Student: The target is ribonuclease P protein component 4 from Methanocorpusculum labreanum: MAKAEKGVSAKKIAQERVDILFERAKEARDEPELSARYVSLAREMAMKQRVRLAHYHRRSFCPSCHAYFIPGTNLRVRIQHGKIIYTCGICGAVTRIPLNKKTESR

The starting antibody Fv, numbered sequentially along each chain, is: VH: EVQLVQSGAEVKKPGASVKVSCKASGYSFLDFMLHWVRQAPGQGLEWIGGIVPINGRTFYRRKFQGRVTMTADTSTSTVYMELSSLRSEDTAVYYCARNERFRSSIAYWGQGTLVTVSS VL: DVQVTQSPSSLSASVGDRVTITCRSSESYDEDDDDNHLSWYLHKPGKAPQLLIYEASNRASGVPDRFSGSGSGTDFTLTISSLQPEDFATYYCQQSENVIVTFGQGTKVEIK

Tutor: Every structure and binding effect we discuss is computed, not measured.

Student: If we swap in VH R101P and VL V101L, does the binder hold on any differently?

Tutor: Yes, it is predicted to lose some hold, so we keep the starting design. In CDR-H3, VH R101 hydrogen-bonds to the target's T73 backbone, which proline cannot do. Neighbouring VH F102 also loses its backbone bond to target G89. VL 101 makes no lasting contact either way.

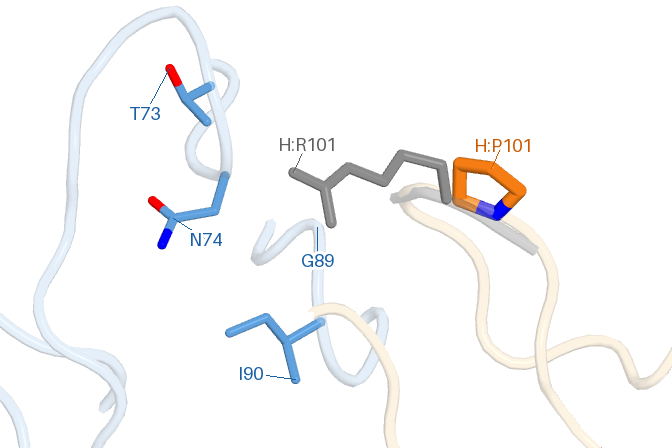
VH R101P beside target T73, G89 and I90, with the old side chain gray, the new orange and the target blue. Only one of the repeated predictions is pictured each time, with dashes for its possible hydrogen bonds; the text counts only contacts that most of the models share.

Student: Does the candidate with VH D31N and R101K bind more tightly?

Tutor: Slightly, by prediction, and it becomes the working design. Lysine keeps arginine's bond to target T73 and its packing against G89, while VH 31 in CDR-H1 still only grazes the target. The contacts don't explain the gain.

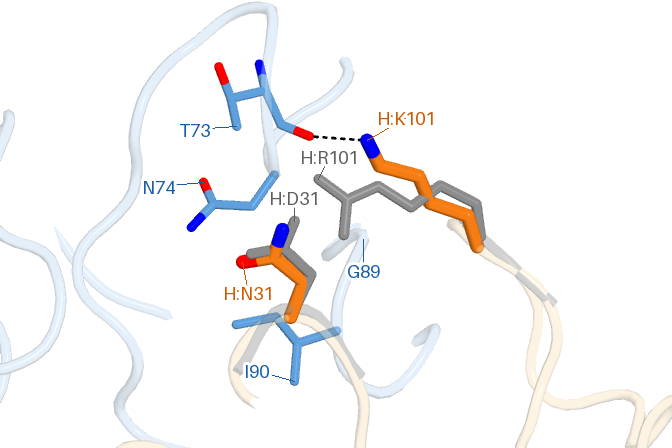
VH R101K and D31N near target T73, G89 and I90.

Student: What do VH I54V and S104R do to binding?

Tutor: They strengthen predicted binding, and both carry forward. Valine in CDR-H2 keeps target P32 and E33 but gives up A36. In CDR-H3, serine hardly reaches target G92, whereas arginine lies against it and hydrogen-bonds to its backbone. That reach may explain the gain, though neither replacement is tested alone.

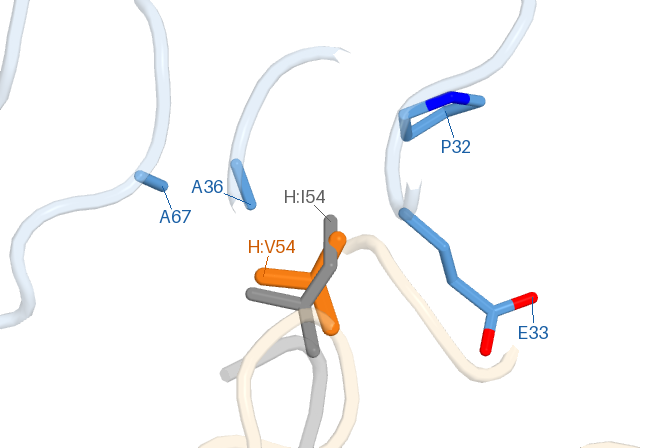
VH I54V near target P32, E33 and A36.

Student: Do VH F102Y with VL E31D and D32E hurt binding?

Tutor: No, modelled binding is essentially unchanged, so the working design stays. Tyrosine keeps most of phenylalanine's packing but loses the backbone bond to target G89. In CDR-L1, VL D31 gains salt bridges to target K83 and R96, and VL E32 brushes target H81, without net benefit.

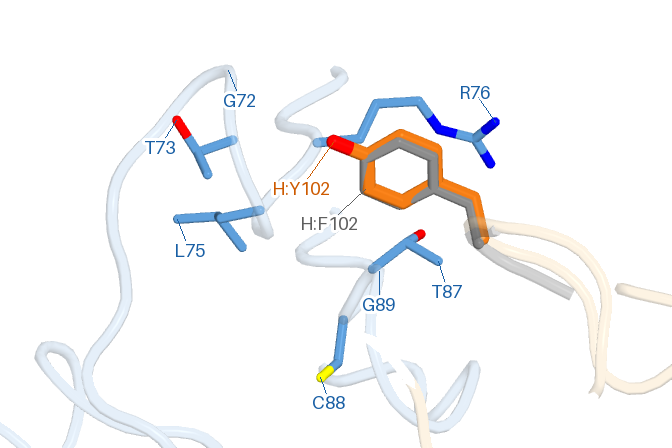
VH F102Y near target L75, R76 and G89.

Student: Would VH M33L, V54Y and R104I make binding worse or better?

Tutor: Far worse, in the prediction. Isoleucine loses the bond to target G92, while leucine keeps the backbone bond to I90. Tyrosine adds contacts with target A36, A67 and I90, but VH R57 slips off target C65 and H66, and VH T74 loses its bond to target E33. The larger ring may displace its neighbours.

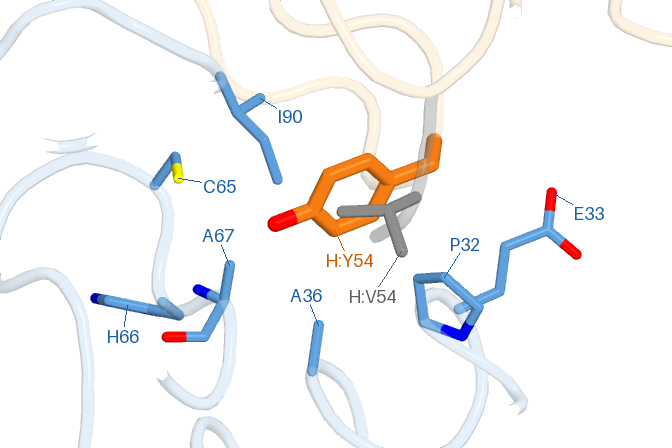
VH V54Y near target E33, A36, A67 and I90.

Student: How do VH N31D and R104G alter the interaction?

Tutor: The computed interaction is slightly diminished. VH 31 stays peripheral, while glycine has no side chain to reach target G92, the likelier cost.

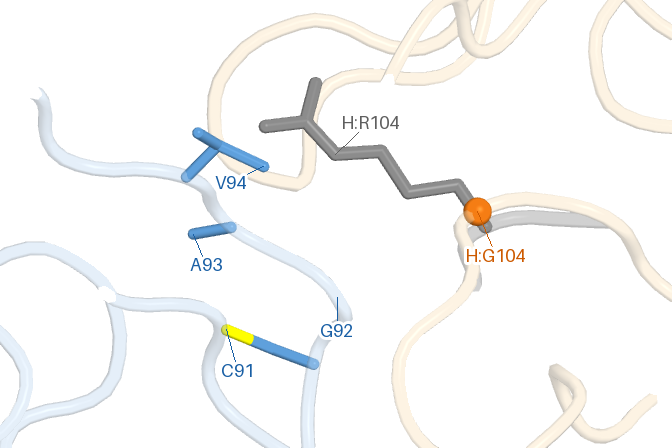
VH R104G near target C91, G92 and A93.

Student: With VH K101L, F102Y and R104S, does the hold change?

Tutor: Yes, the predicted hold weakens. Tyrosine preserves the ring's contacts, but leucine cannot hydrogen-bond to target T73 and serine falls short of bonding to G92. Those backbone sites seem to suit side chains that can reach in and donate a hydrogen bond.

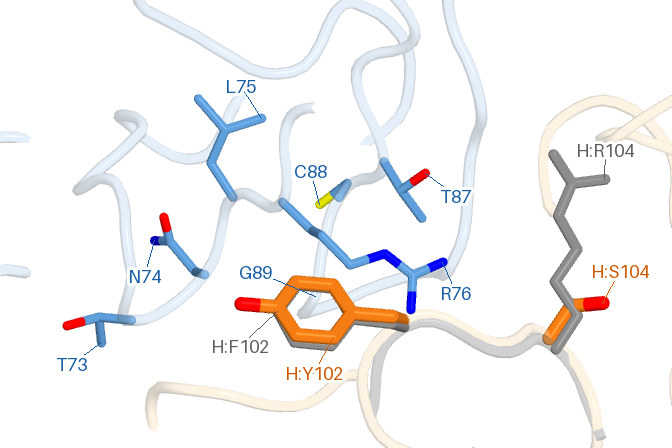
VH F102Y and R104S with target L75, R76 and G89.

Student: Does the candidate with VH K101H and VL D34Y bind more tightly?

Tutor: No, expected binding is about the same. Histidine retains the bond to target T73, so a different donor can serve. Tyrosine turns glancing contacts into packing against target V94 and R96, plus a hydrogen bond to R96, to no evident advantage.

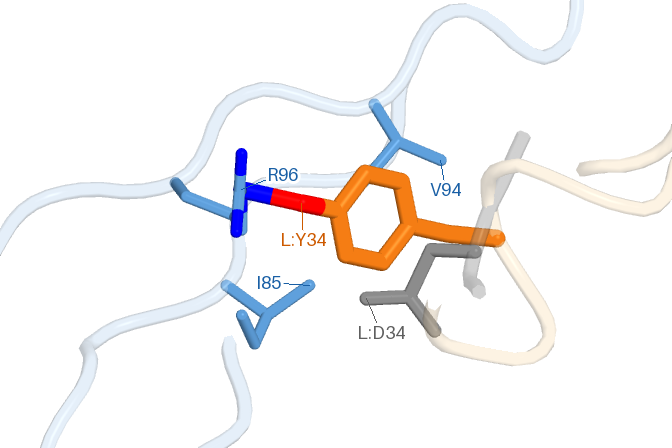
VL D34Y near target I85, V94 and R96.

Student: What do VH L30K, N99W and F102L do?

Tutor: They greatly weaken predicted binding. In the working design, VH L30 rests against target P32 and E33, VH N99 bonds to the target's I90 backbone, and VH F102 covers target N74 to R76 and T87 to G89. The candidate cannot be placed reliably, so its contacts are unknown; disturbing all three sites may be too much.

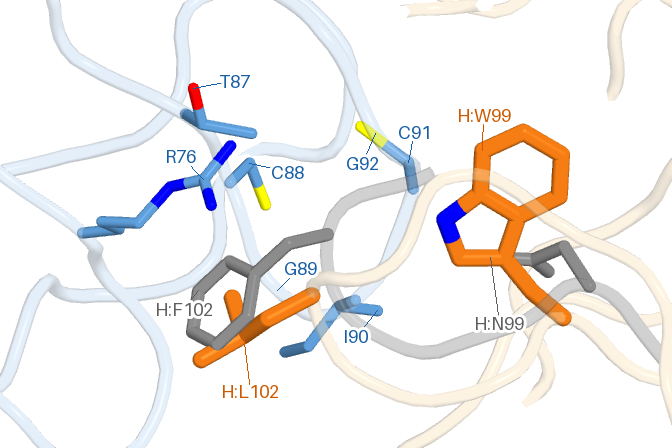
VH F102L and N99W with target R76, G89 and I90.

Student: Do VL D34G and H37Y hurt?

Tutor: No, computed binding holds steady. Glycine gives up only faint contacts, and tyrosine gains packing against target V94 and a bond to R96. Losses at target G89, involving VH K101 and F102, may offset that.

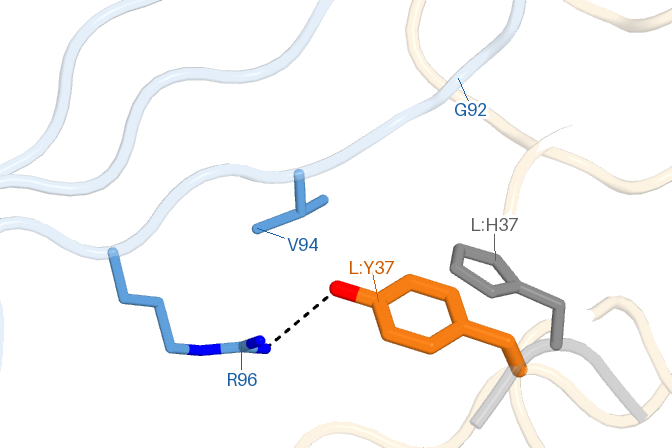
VL H37Y near target G92, V94 and R96.

Student: Would VH M33W and R57V be worse or better?

Tutor: Far worse, as modelled. Valine loses arginine's bond to the target's S64 backbone and most of its contact with C65 and H66. Tryptophan keeps the backbone bond to target I90 but leans against C91, which VL V99 no longer contacts. Lost reach and added bulk could both contribute.

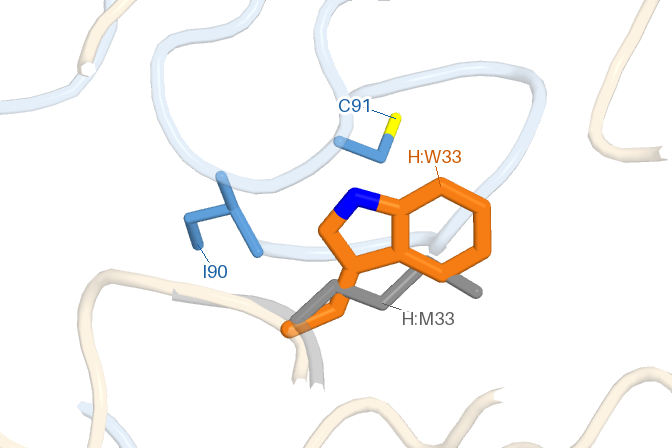
VH M33W near target I90 and C91.

Student: How do VH K101R and VL D34G alter the interaction?

Tutor: They leave the predicted interaction much as it is. Arginine makes lysine's contacts with target T73 and G89, and VL 34 is marginal with either residue.

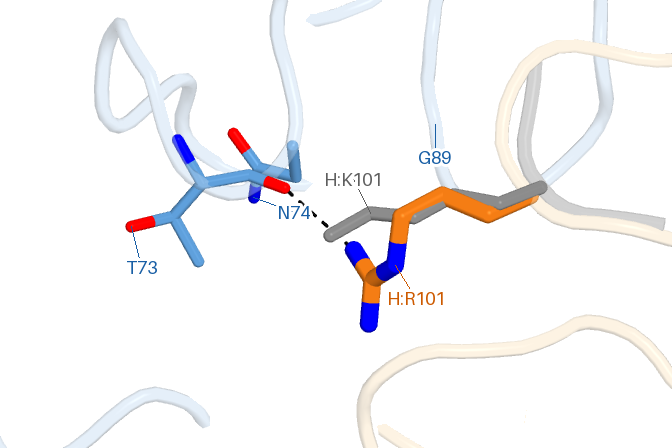
VH K101R near target T73, N74 and G89.

Student: If we swap in VH N31L and VL D34V, is the hold different?

Tutor: Not really, by prediction. Both positions go from grazing to packing, leucine against target T73 and valine against V94. VH R104 moves its backbone bond from target G92 to C91, so it stays engaged.

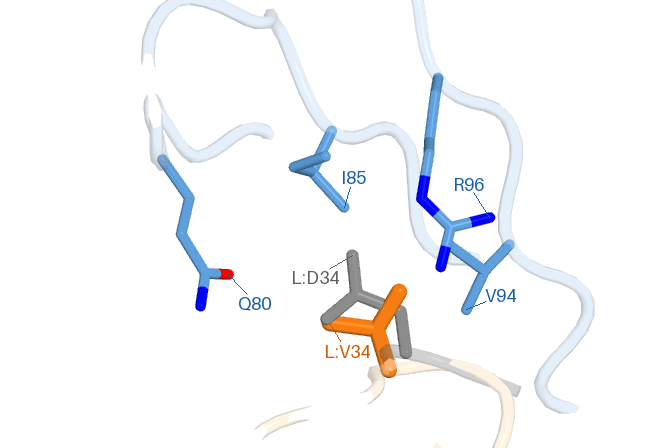
VL D34V near target I85, V94 and R96.

Student: Do VH K101R and R104G with VL H37N give tighter binding?

Tutor: No, modelled binding is weaker. Arginine bonds to target G72 and T73, and VL 37 remains marginal, but glycine loses target G92. VH N99 and F102 also lose their bonds to target I90 and G89. New CDR-L1 salt bridges apparently cannot compensate.

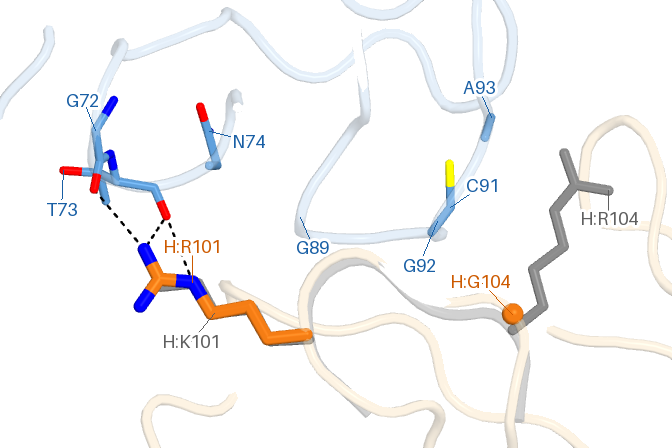
VH K101R and R104G near target G72, T73 and G92.

Student: What do VH N31T and VL D34L do to binding?

Tutor: Nothing notable is predicted. Threonine stays at the fringe, and leucine settles against hydrophobic target I85 and V94, which aspartate only skims. However, VH M33 loses its hold on target I90, perhaps cancelling any gain.

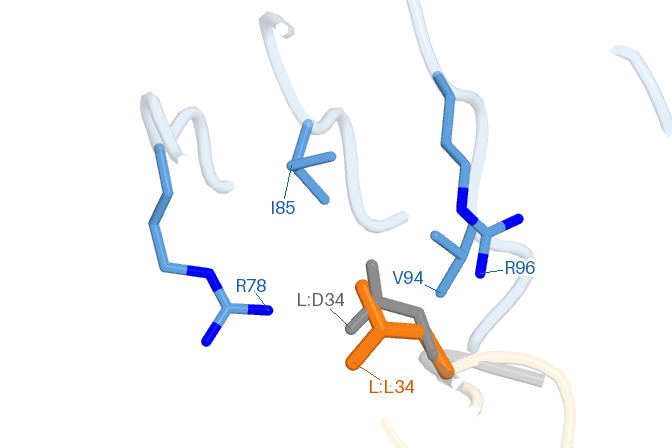
VL D34L near target I85, V94 and R96.

Student: Do VL E31D, D34G and D35N hurt?

Tutor: No, expected binding is essentially unchanged. The first two positions have little contact before or after. Neutral VL N35 loses the salt bridge to target R96, which suggests that pairing is dispensable.

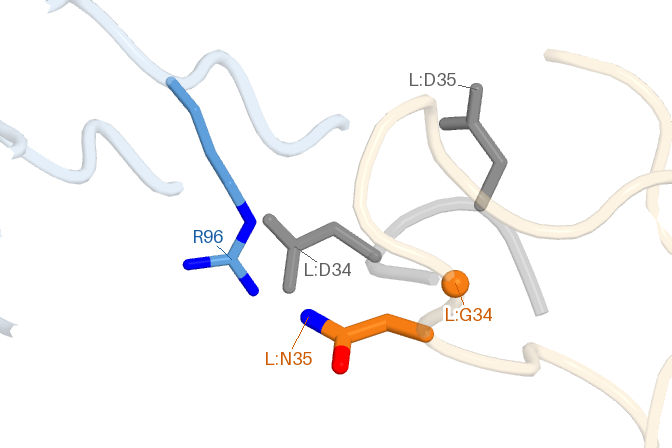
VL D34G and D35N near target R96, with the old binder laid onto the new pose.

Student: Would VH N31V, N99V and K101I be worse or better?

Tutor: Far worse, by prediction, and the binder shifts position. VH V31 and I101 gain packing, but the bonds from VH 99 and 101 to target I90 and T73 vanish, as does VH M33's bond to target I90. Nonpolar side chains probably cannot substitute for these backbone partners.

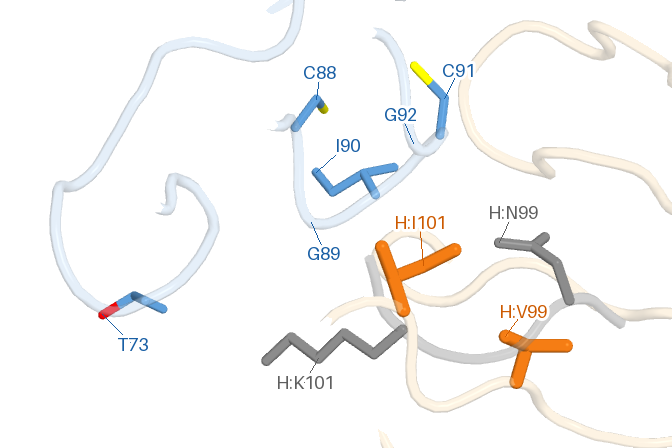
VH K101I and N99V near target T73, G89 and I90.

Student: How do VH N31D and F102Y with VL H37G alter the interaction?

Tutor: The computed interaction is about the same, so the working design stays. Tyrosine keeps the ring's packing, though not the backbone bond to target G89. The other two positions have little contact to lose.

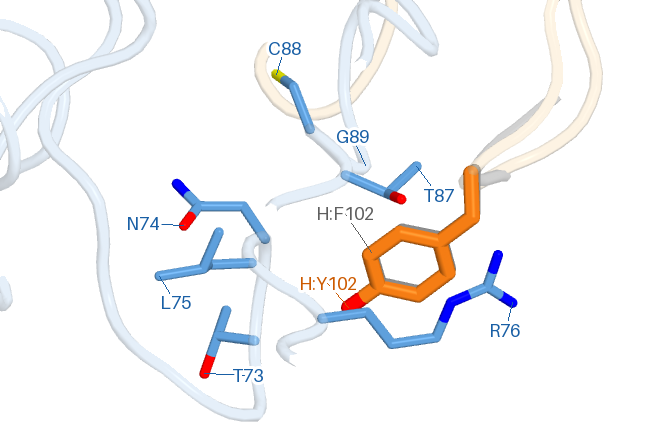
VH F102Y near target N74, R76 and G89.

Student: With VH L34M and F102Y plus VL D32E, does the hold change?

Tutor: Yes, the predicted hold is slightly better, and all three are kept. The longer VL E32 forms a salt bridge to target K83, where aspartate makes no lasting contact. Tyrosine keeps most of the ring's packing, and VH 34 has no stable target contact either way. The bridge may help, but the earlier candidate containing VH F102Y and VL D32E shows no gain, so the credit is uncertain.

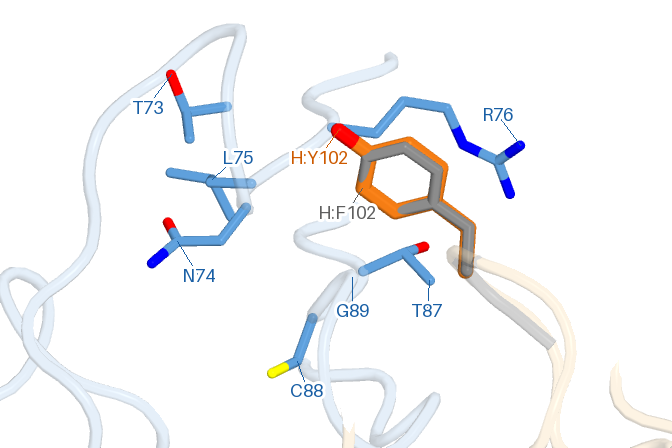
VH F102Y near target L75, R76 and T87.

Student: Which design is best overall?

Tutor: This one, predicted to bind far better than the start. It carries VH D31N, L34M, I54V, R101K, F102Y and S104R, with VL D32E: VH: EVQLVQSGAEVKKPGASVKVSCKASGYSFLNFMMHWVRQAPGQGLEWIGGIVPVNGRTFYRRKFQGRVTMTADTSTSTVYMELSSLRSEDTAVYYCARNEKYRRSIAYWGQGTLVTVSS VL: DVQVTQSPSSLSASVGDRVTITCRSSESYDEEDDDNHLSWYLHKPGKAPQLLIYEASNRASGVPDRFSGSGSGTDFTLTISSLQPEDFATYYCQQSENVIVTFGQGTKVEIK

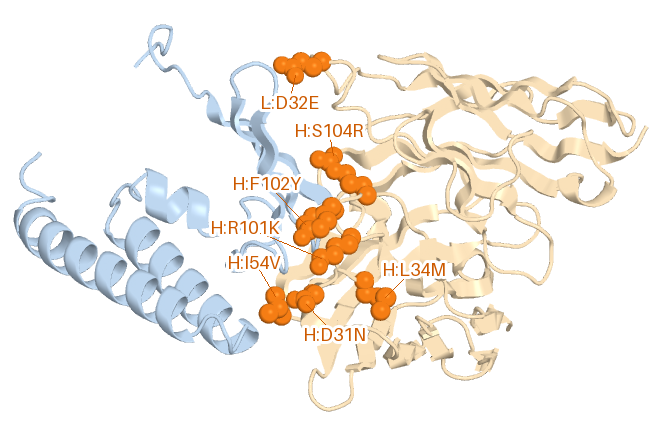
The final complex, with the target pale blue, the binder pale orange and side chains that differ from the start as orange spheres.

Student: So what does this target want from a binder?

Tutor: The predictions favor hydrogen bonds to its exposed backbone: asparagine at VH 99 for target I90, lysine, arginine or histidine at VH 101 for target T73, arginine at VH 104 for target G92, and VH N55 and R57 for target C65 and S64. They also favor phenylalanine or tyrosine at VH 102 across target L75, R76 and T87 to G89, methionine at VH 33 against target I90, and modest aliphatic side chains at VH 30 and 54 beside target P32 and E33.

VH 31 and the CDR-L1 positions tried tolerate variety, and extra contacts there seldom improve predicted binding. Avoid trading the hydrogen-bond donors for nonpolar or tiny residues, and be wary of large rings at VH 33, 54 and 99, remembering that these replacements come in groups, so each one's share is inferred.